The target is a 4Fe-4S ferredoxin-type domain-containing protein.

Target sequence: MTTSSSKFKFITCDPELCVGCQLCEYICSYTKTGEFNTYHSRIRTVRAEEILITAVACRTCEDAPCVIACPRDALIQDKDTGIIHVDNSKCDGCAWCVVACDFGAISIDPASKLAEICDQCEDVEGGPQCVIWCPKEALELVTADQLAQKARRKLAVKEVLGK

Starting minibinder sequence: PSSSSIRRKAREVARKIKESEVMRKLRRVIERVKKNPPFREFLPVFPFMVLLLIENIDDPDEIVEMIDRILEKVERQLDAQ

All structures and outcomes here were computed, with no binding measurements behind them.

Round 1 tried Q77H, in the binder's fourth helix, and the result ranked far higher than the starting design. His77 lay against the target's Trp133, as Gln77 had, but the binder as a whole settled into a different position. Its loop residue Phe39 now reached the target's Tyr30, Phe36 and Trp133. In exchange, binder Val45 left target Tyr30, and binder Phe48 and Met49 left target Phe36. A histidine ring offers a flat surface to a tryptophan, though the benefit may have come largely from the rearrangement that brought Phe39 into this aromatic cluster. The Q77H design became the running best.

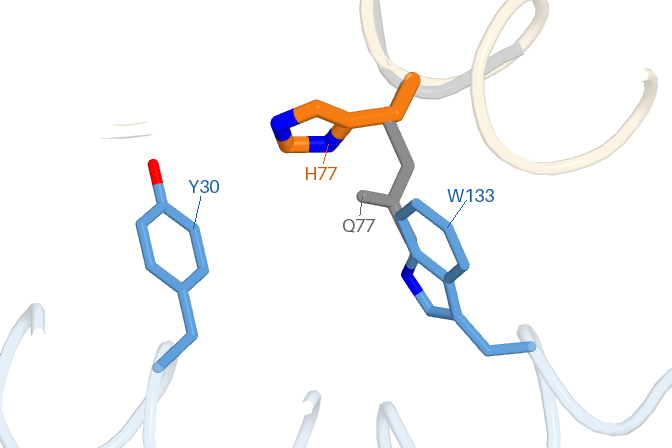
Q77H near target Tyr30 and Trp133, with the old binder laid onto the new pose, the old side chain in gray, the new one in orange and target residues in blue. Only one of the repeated predictions is pictured each time, with dashes for its possible hydrogen bonds; only those that persist from model to model count as bonds in the text.

In round 2, F39M scored below the running best and was dropped. Methionine in this binder loop still touched the target's Tyr30 and Phe36, but no longer Trp133. Binder His77 picked up a hydrogen bond and packing with target Tyr30, which evidently did not make up the difference. In this background, a flexible thioether seemed a poorer match for the aromatic cluster than a broad, rigid ring.

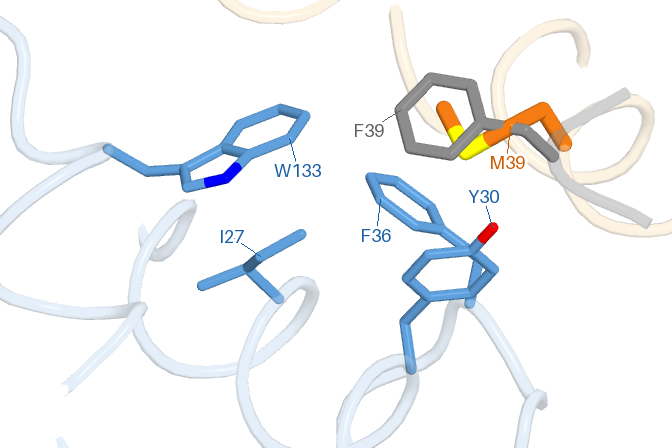
F39M with target Ile27, Tyr30, Phe36 and Trp133.

Round 3 combined E41D+I70M, which was expected to be a much weaker binder, so neither substitution was kept. Glu41, in the binder's third helix, had only grazed target Phe36, and the shorter aspartate had no consistent partner. In the fourth helix, Met70 met the same target residues as Ile70, Leu23 and Pro135. Farther off, binder Asn56 lost its hydrogen bond to the backbone of target Val19 and its contact with target Ile53. Replacing a compact, branched side chain with a longer one may have disturbed how the helices sat, but the two substitutions could not be judged separately.

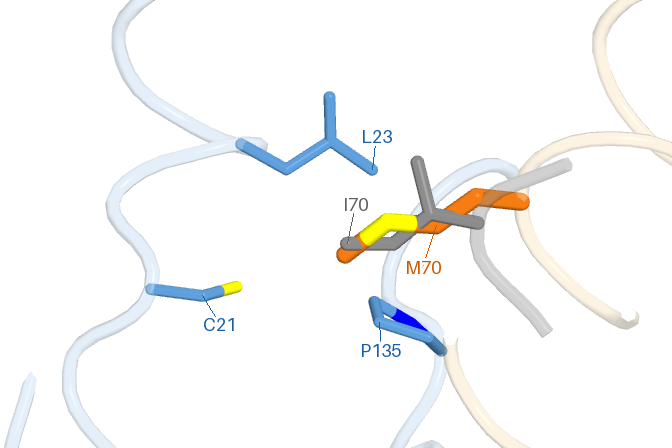
I70M beside target Cys21, Leu23 and Pro135.

F42M+M66D, in round 4, ranked lower than the running best and was set aside. Met42 in the third helix kept the contact that Phe42 had made with target Phe36. Asp66 in the fourth helix still lay against target Lys136 and added a salt bridge to it. Exposed salt bridges often yield little, because both charges are already well solvated. This one may not have repaid the loss of an aromatic ring at 42, of nonpolar surface at 66, or of both.

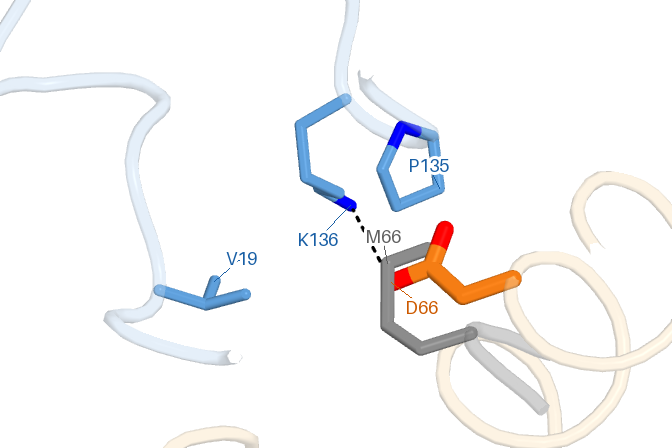
M66D with target Val19, Pro135 and Lys136.

Round 5 made the single substitution V45F, which scored far below the running best and was discarded. In the third helix, Phe45 touched target Tyr26 and Phe36 just as valine had, and binder Phe42 even gained a contact with target Leu23. The contacts alone did not explain the drop. One possibility is that the space between the two target rings suited a small side chain and took a phenyl group only with strain.

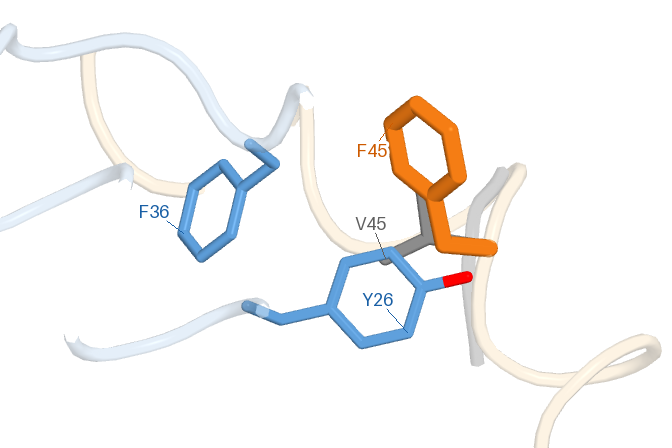
V45F with target Tyr26 and Phe36.

With F42K in round 6, the design ranked far lower, and the running best stood. Phe42 had rested against target Phe36, whereas lysine only brushed target Tyr30. The binder also moved: its Phe39 came away from target Tyr30, Phe36 and Trp133, while its Val45, Phe48 and Met49 recovered the contacts they had given up in round 1. A charged group probably could not stand in for the ring on this nonpolar patch, which suggested that Phe42 helped hold the arrangement reached with Q77H.

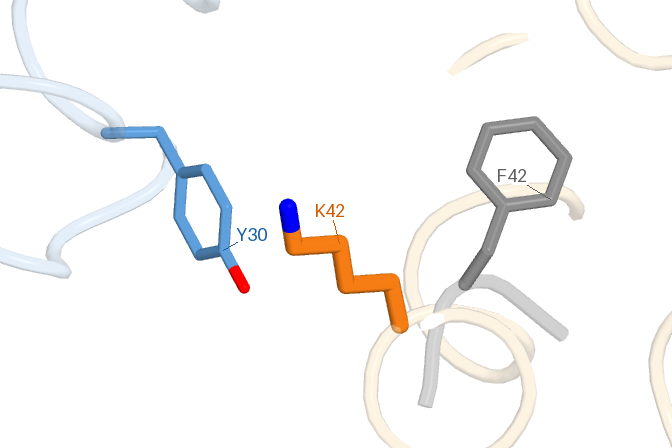
F42K near target Tyr30, with the old binder laid onto the new pose.

Round 7 introduced V33L+L52N, and this design was expected to be a stronger binder than the running best. Leu52, in the third helix, had simply leaned on target Cys21 and Gln22. Asn52 stayed against Cys21 and formed hydrogen bonds to its backbone and to Gln22, a natural role for a small amide beside a loop with exposed polar groups. New contacts also appeared from binder Glu41, Phe42 and Leu53 to target Phe36, Leu23 and Val19, respectively.

Position 33, in the second helix, had no lasting contact with the target as either valine or leucine. Asn52 was therefore the more visible explanation, but Leu33 could have contributed through the binder's own packing. Both substitutions were carried forward with Q77H.

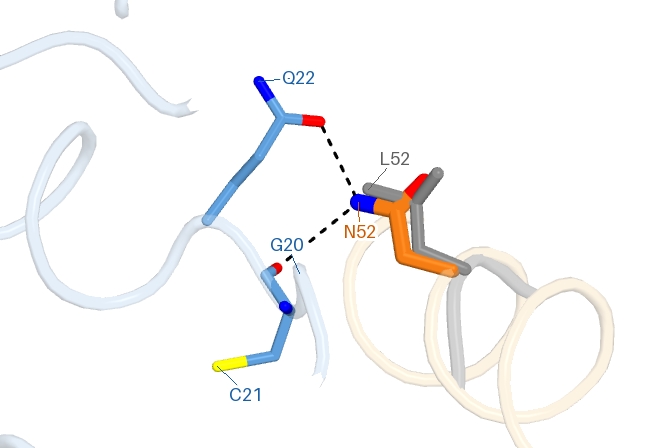
L52N beside target Gly20, Cys21 and Gln22.

In round 8, F42I+V45L scored far below the new running best and was not retained. Ile42 kept target Phe36 but lost Leu23, while Leu45 touched target Tyr26 and Phe36 as valine had. Farther along the same helix, binder Asn52 lost both its packing and its backbone hydrogen bond with target Cys21. Both substitutions preserved hydrophobicity, so shape was the likelier problem, with a changed fit in one part of the helix perhaps passed along to another.

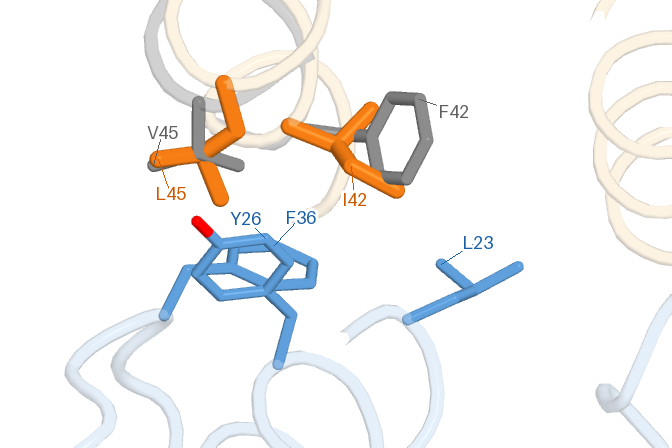
F42I+V45L with target Leu23, Tyr26 and Phe36.

Round 9 tested E41D+V45N, which ranked lower and was also left behind. Asp41 maintained the contact with target Phe36, but Asn45 let go of that ring and touched only Tyr26. Binder Phe42 lost target Leu23, and binder Leu53 lost target Val19. A polar amide is plausibly a poor replacement for valine against aromatic side chains, although E41D may have shared responsibility.

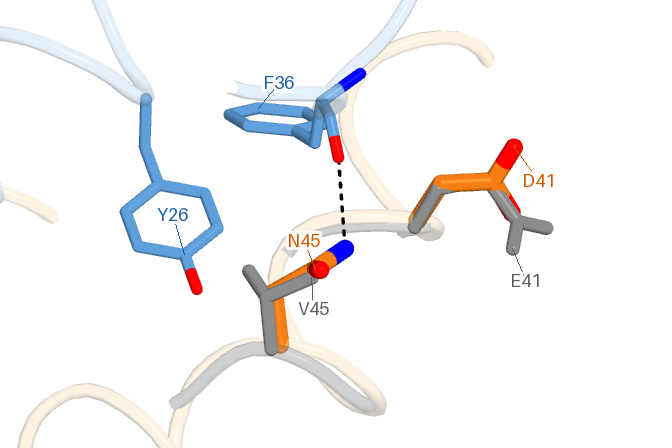
E41D+V45N with target Tyr26 and Phe36.

F39M returned in round 10, now in the design carrying V33L+L52N, and ranked about level with the running best. Phe39 had been touching target Ile27, Tyr30, Phe36 and Trp133, of which methionine retained Tyr30 and Phe36. The neighbouring binder residue, Pro38, gained a contact with Tyr30 and may have offset the loss. Phe39 stayed, but the comparison with round 2 showed that the predicted cost of a substitution could depend on the rest of the sequence.

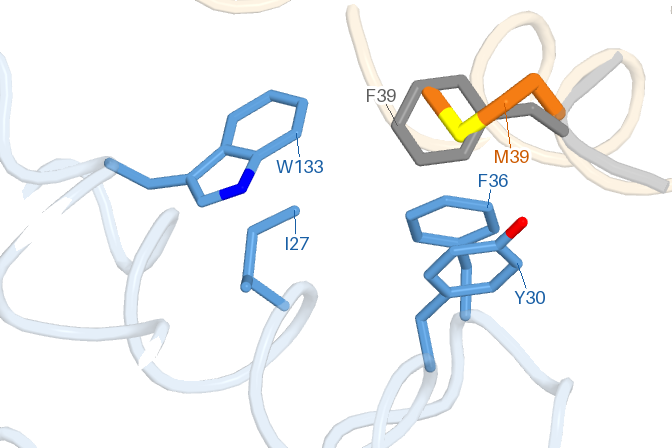
F39M among target Ile27, Tyr30, Phe36 and Trp133.

Round 11 paired N56G+K73W, and the design ranked far lower and was rejected. Its placement on the target was too uncertain for any new contacts to be read. Beforehand, Asn56 in the third helix had hydrogen bonded to target Arg47 and the Val19 backbone while touching Ile53. Lys73 in the fourth helix had bonded to the backbone of target Ile132 and lain along Trp133. Glycine removes the amide and tends to loosen a helix, and tryptophan replaces a slender hydrogen bond donor with a bulky ring system, so either could have been responsible.

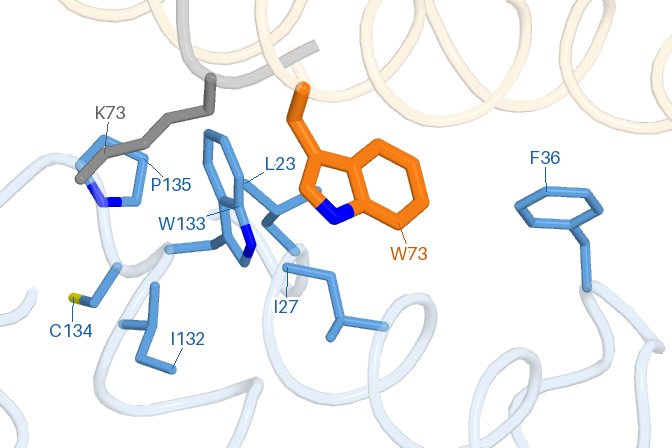
K73W with target Leu23, Ile27, Phe36, Ile132, Trp133, Cys134 and Pro135.

I6R+E72D, in round 12, scored above the running best, and both substitutions were carried forward. Neither position 6 in the first helix nor position 72 in the fourth engaged the target consistently, before or after, so the contacts offered no explanation. An effect on the binder's own fold or surface charge was conceivable, but neither substitution was tried alone.

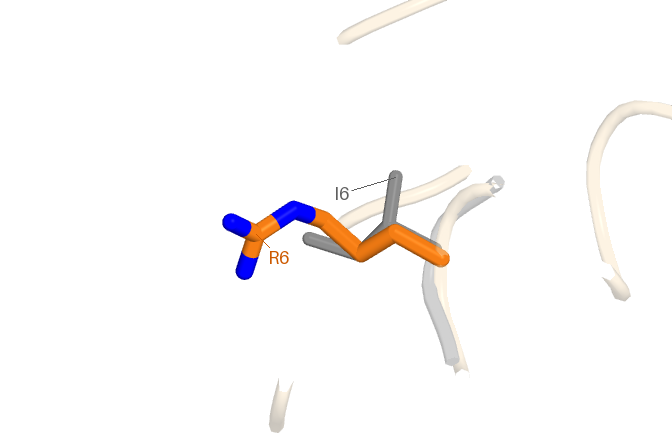
I6R on the binder, with no target residue near enough to be drawn.

Round 13 brought N56F+R69E, expected to be a much weaker binder, and the running best was unchanged. Phe56 lay against target Arg47 and Ile53 but could not reproduce the asparagine's hydrogen bonds to Arg47 and to the backbone of Val19 and Gly20. In the fourth helix, Glu69 still touched target Pro135 but lost the backbone hydrogen bond made by Arg69, as expected of a carboxylate with no hydrogen to donate. Binder Asn52 also came off target Cys21, while binder Met66 gained target Pro135. The likely lesson was that packing did not replace hydrogen bonds to these target loops, though the cost could not be divided between the substitutions.

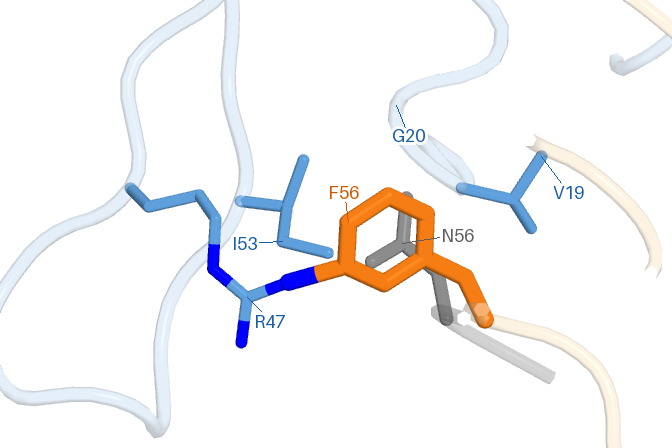
N56F with target Val19, Gly20, Arg47 and Ile53.

In round 14, N36D+F48N scored about the same as the running best and was not adopted. Binder loop position 36 had no regular target partner in either form. Phe48 in the third helix had only skimmed target Tyr26, and asparagine made a hydrogen bond to it. Meanwhile, binder Phe39 lost target Ile27, and binder Met66 lost target Val19. The gains and losses may have cancelled, or position 48 may have been too peripheral to matter much.

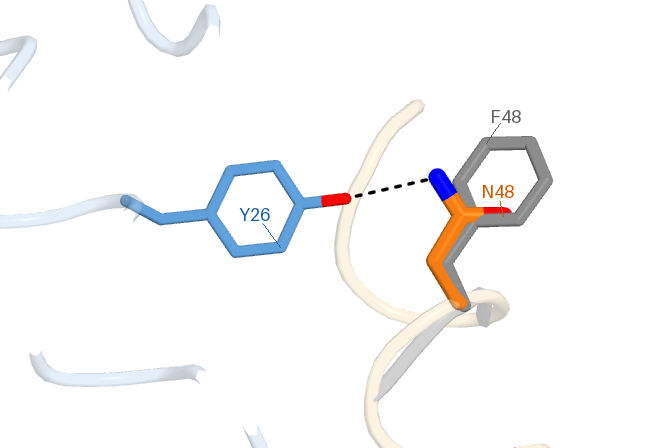
F48N beside target Tyr26.

Round 15 joined F39M+F48N, which ranked on a par with the running best and did not replace it. Asn48 again hydrogen bonded to target Tyr26. Met39 again held target Tyr30 and Phe36 while giving up Ile27 and Trp133, and binder Pro38 moved against Tyr30. This agreed with rounds 10 and 14, where the same substitutions had been tolerated without evident benefit.

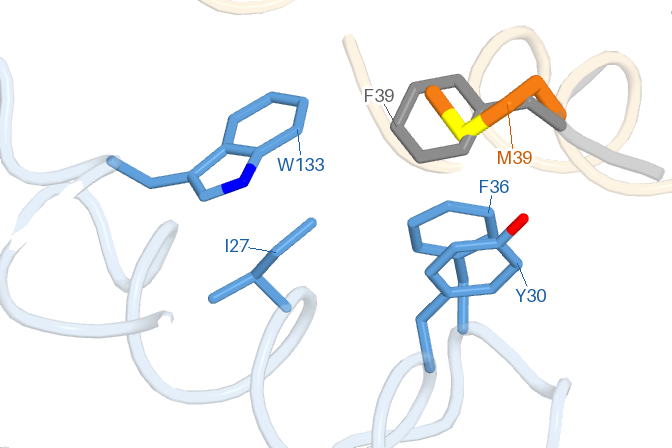
F39M shown with target Ile27, Tyr30, Phe36 and Trp133.

The best design overall was the one from round 12, carrying I6R+V33L+L52N+E72D+Q77H. It ranked far higher than the starting design, and its interface was predicted with confidence.

Final sequence: PSSSSRRRKAREVARKIKESEVMRKLRRVIERLKKNPPFREFLPVFPFMVLNLIENIDDPDEIVEMIDRILDKVERHLDAQ

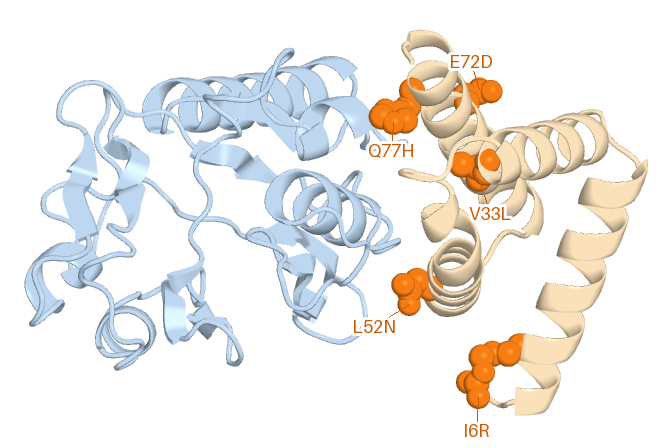
The whole final complex, with the target in pale blue, the binder in pale orange and side chains that differ from the start as orange spheres.

For this target, the predictions favored a binder that brought closely fitting nonpolar side chains to the patch formed by target Leu23, Tyr26, Ile27, Tyr30, Phe36 and Trp133. On the binder, that meant an aromatic Phe42 and a small Val45, supported by Met49, Ile70 and Val74. His77 against target Trp133 was the only substitution shown to help on its own. Phenylalanine at binder position 39 spanned the aromatic cluster and was the safer choice, although methionine matched it in later backgrounds.

Along the target's loops, the predictions favored hydrogen bonds to the backbone. Short amides at binder positions 52 and 56 served the target stretch from Val19 to Gln22, with binder Leu53, Ile57 and Met66 packing nearby. The binder's long donors Arg69 and Lys73 reached the backbone of target Pro135 and Ile132. The support for these polar positions came from paired substitutions, so their individual weights remained uncertain.

The clearest things to avoid were lysine at binder position 42 and a large ring at 45. Every other design that altered either position also ranked lower, as did those that removed Asn56 together with Arg69 or Lys73. An added polar contact was not enough in itself: designs with a salt bridge from position 66 or a hydrogen bond from position 48 brought no predicted gain. The designs that ranked highest kept the nonpolar fit and the backbone hydrogen bonds together.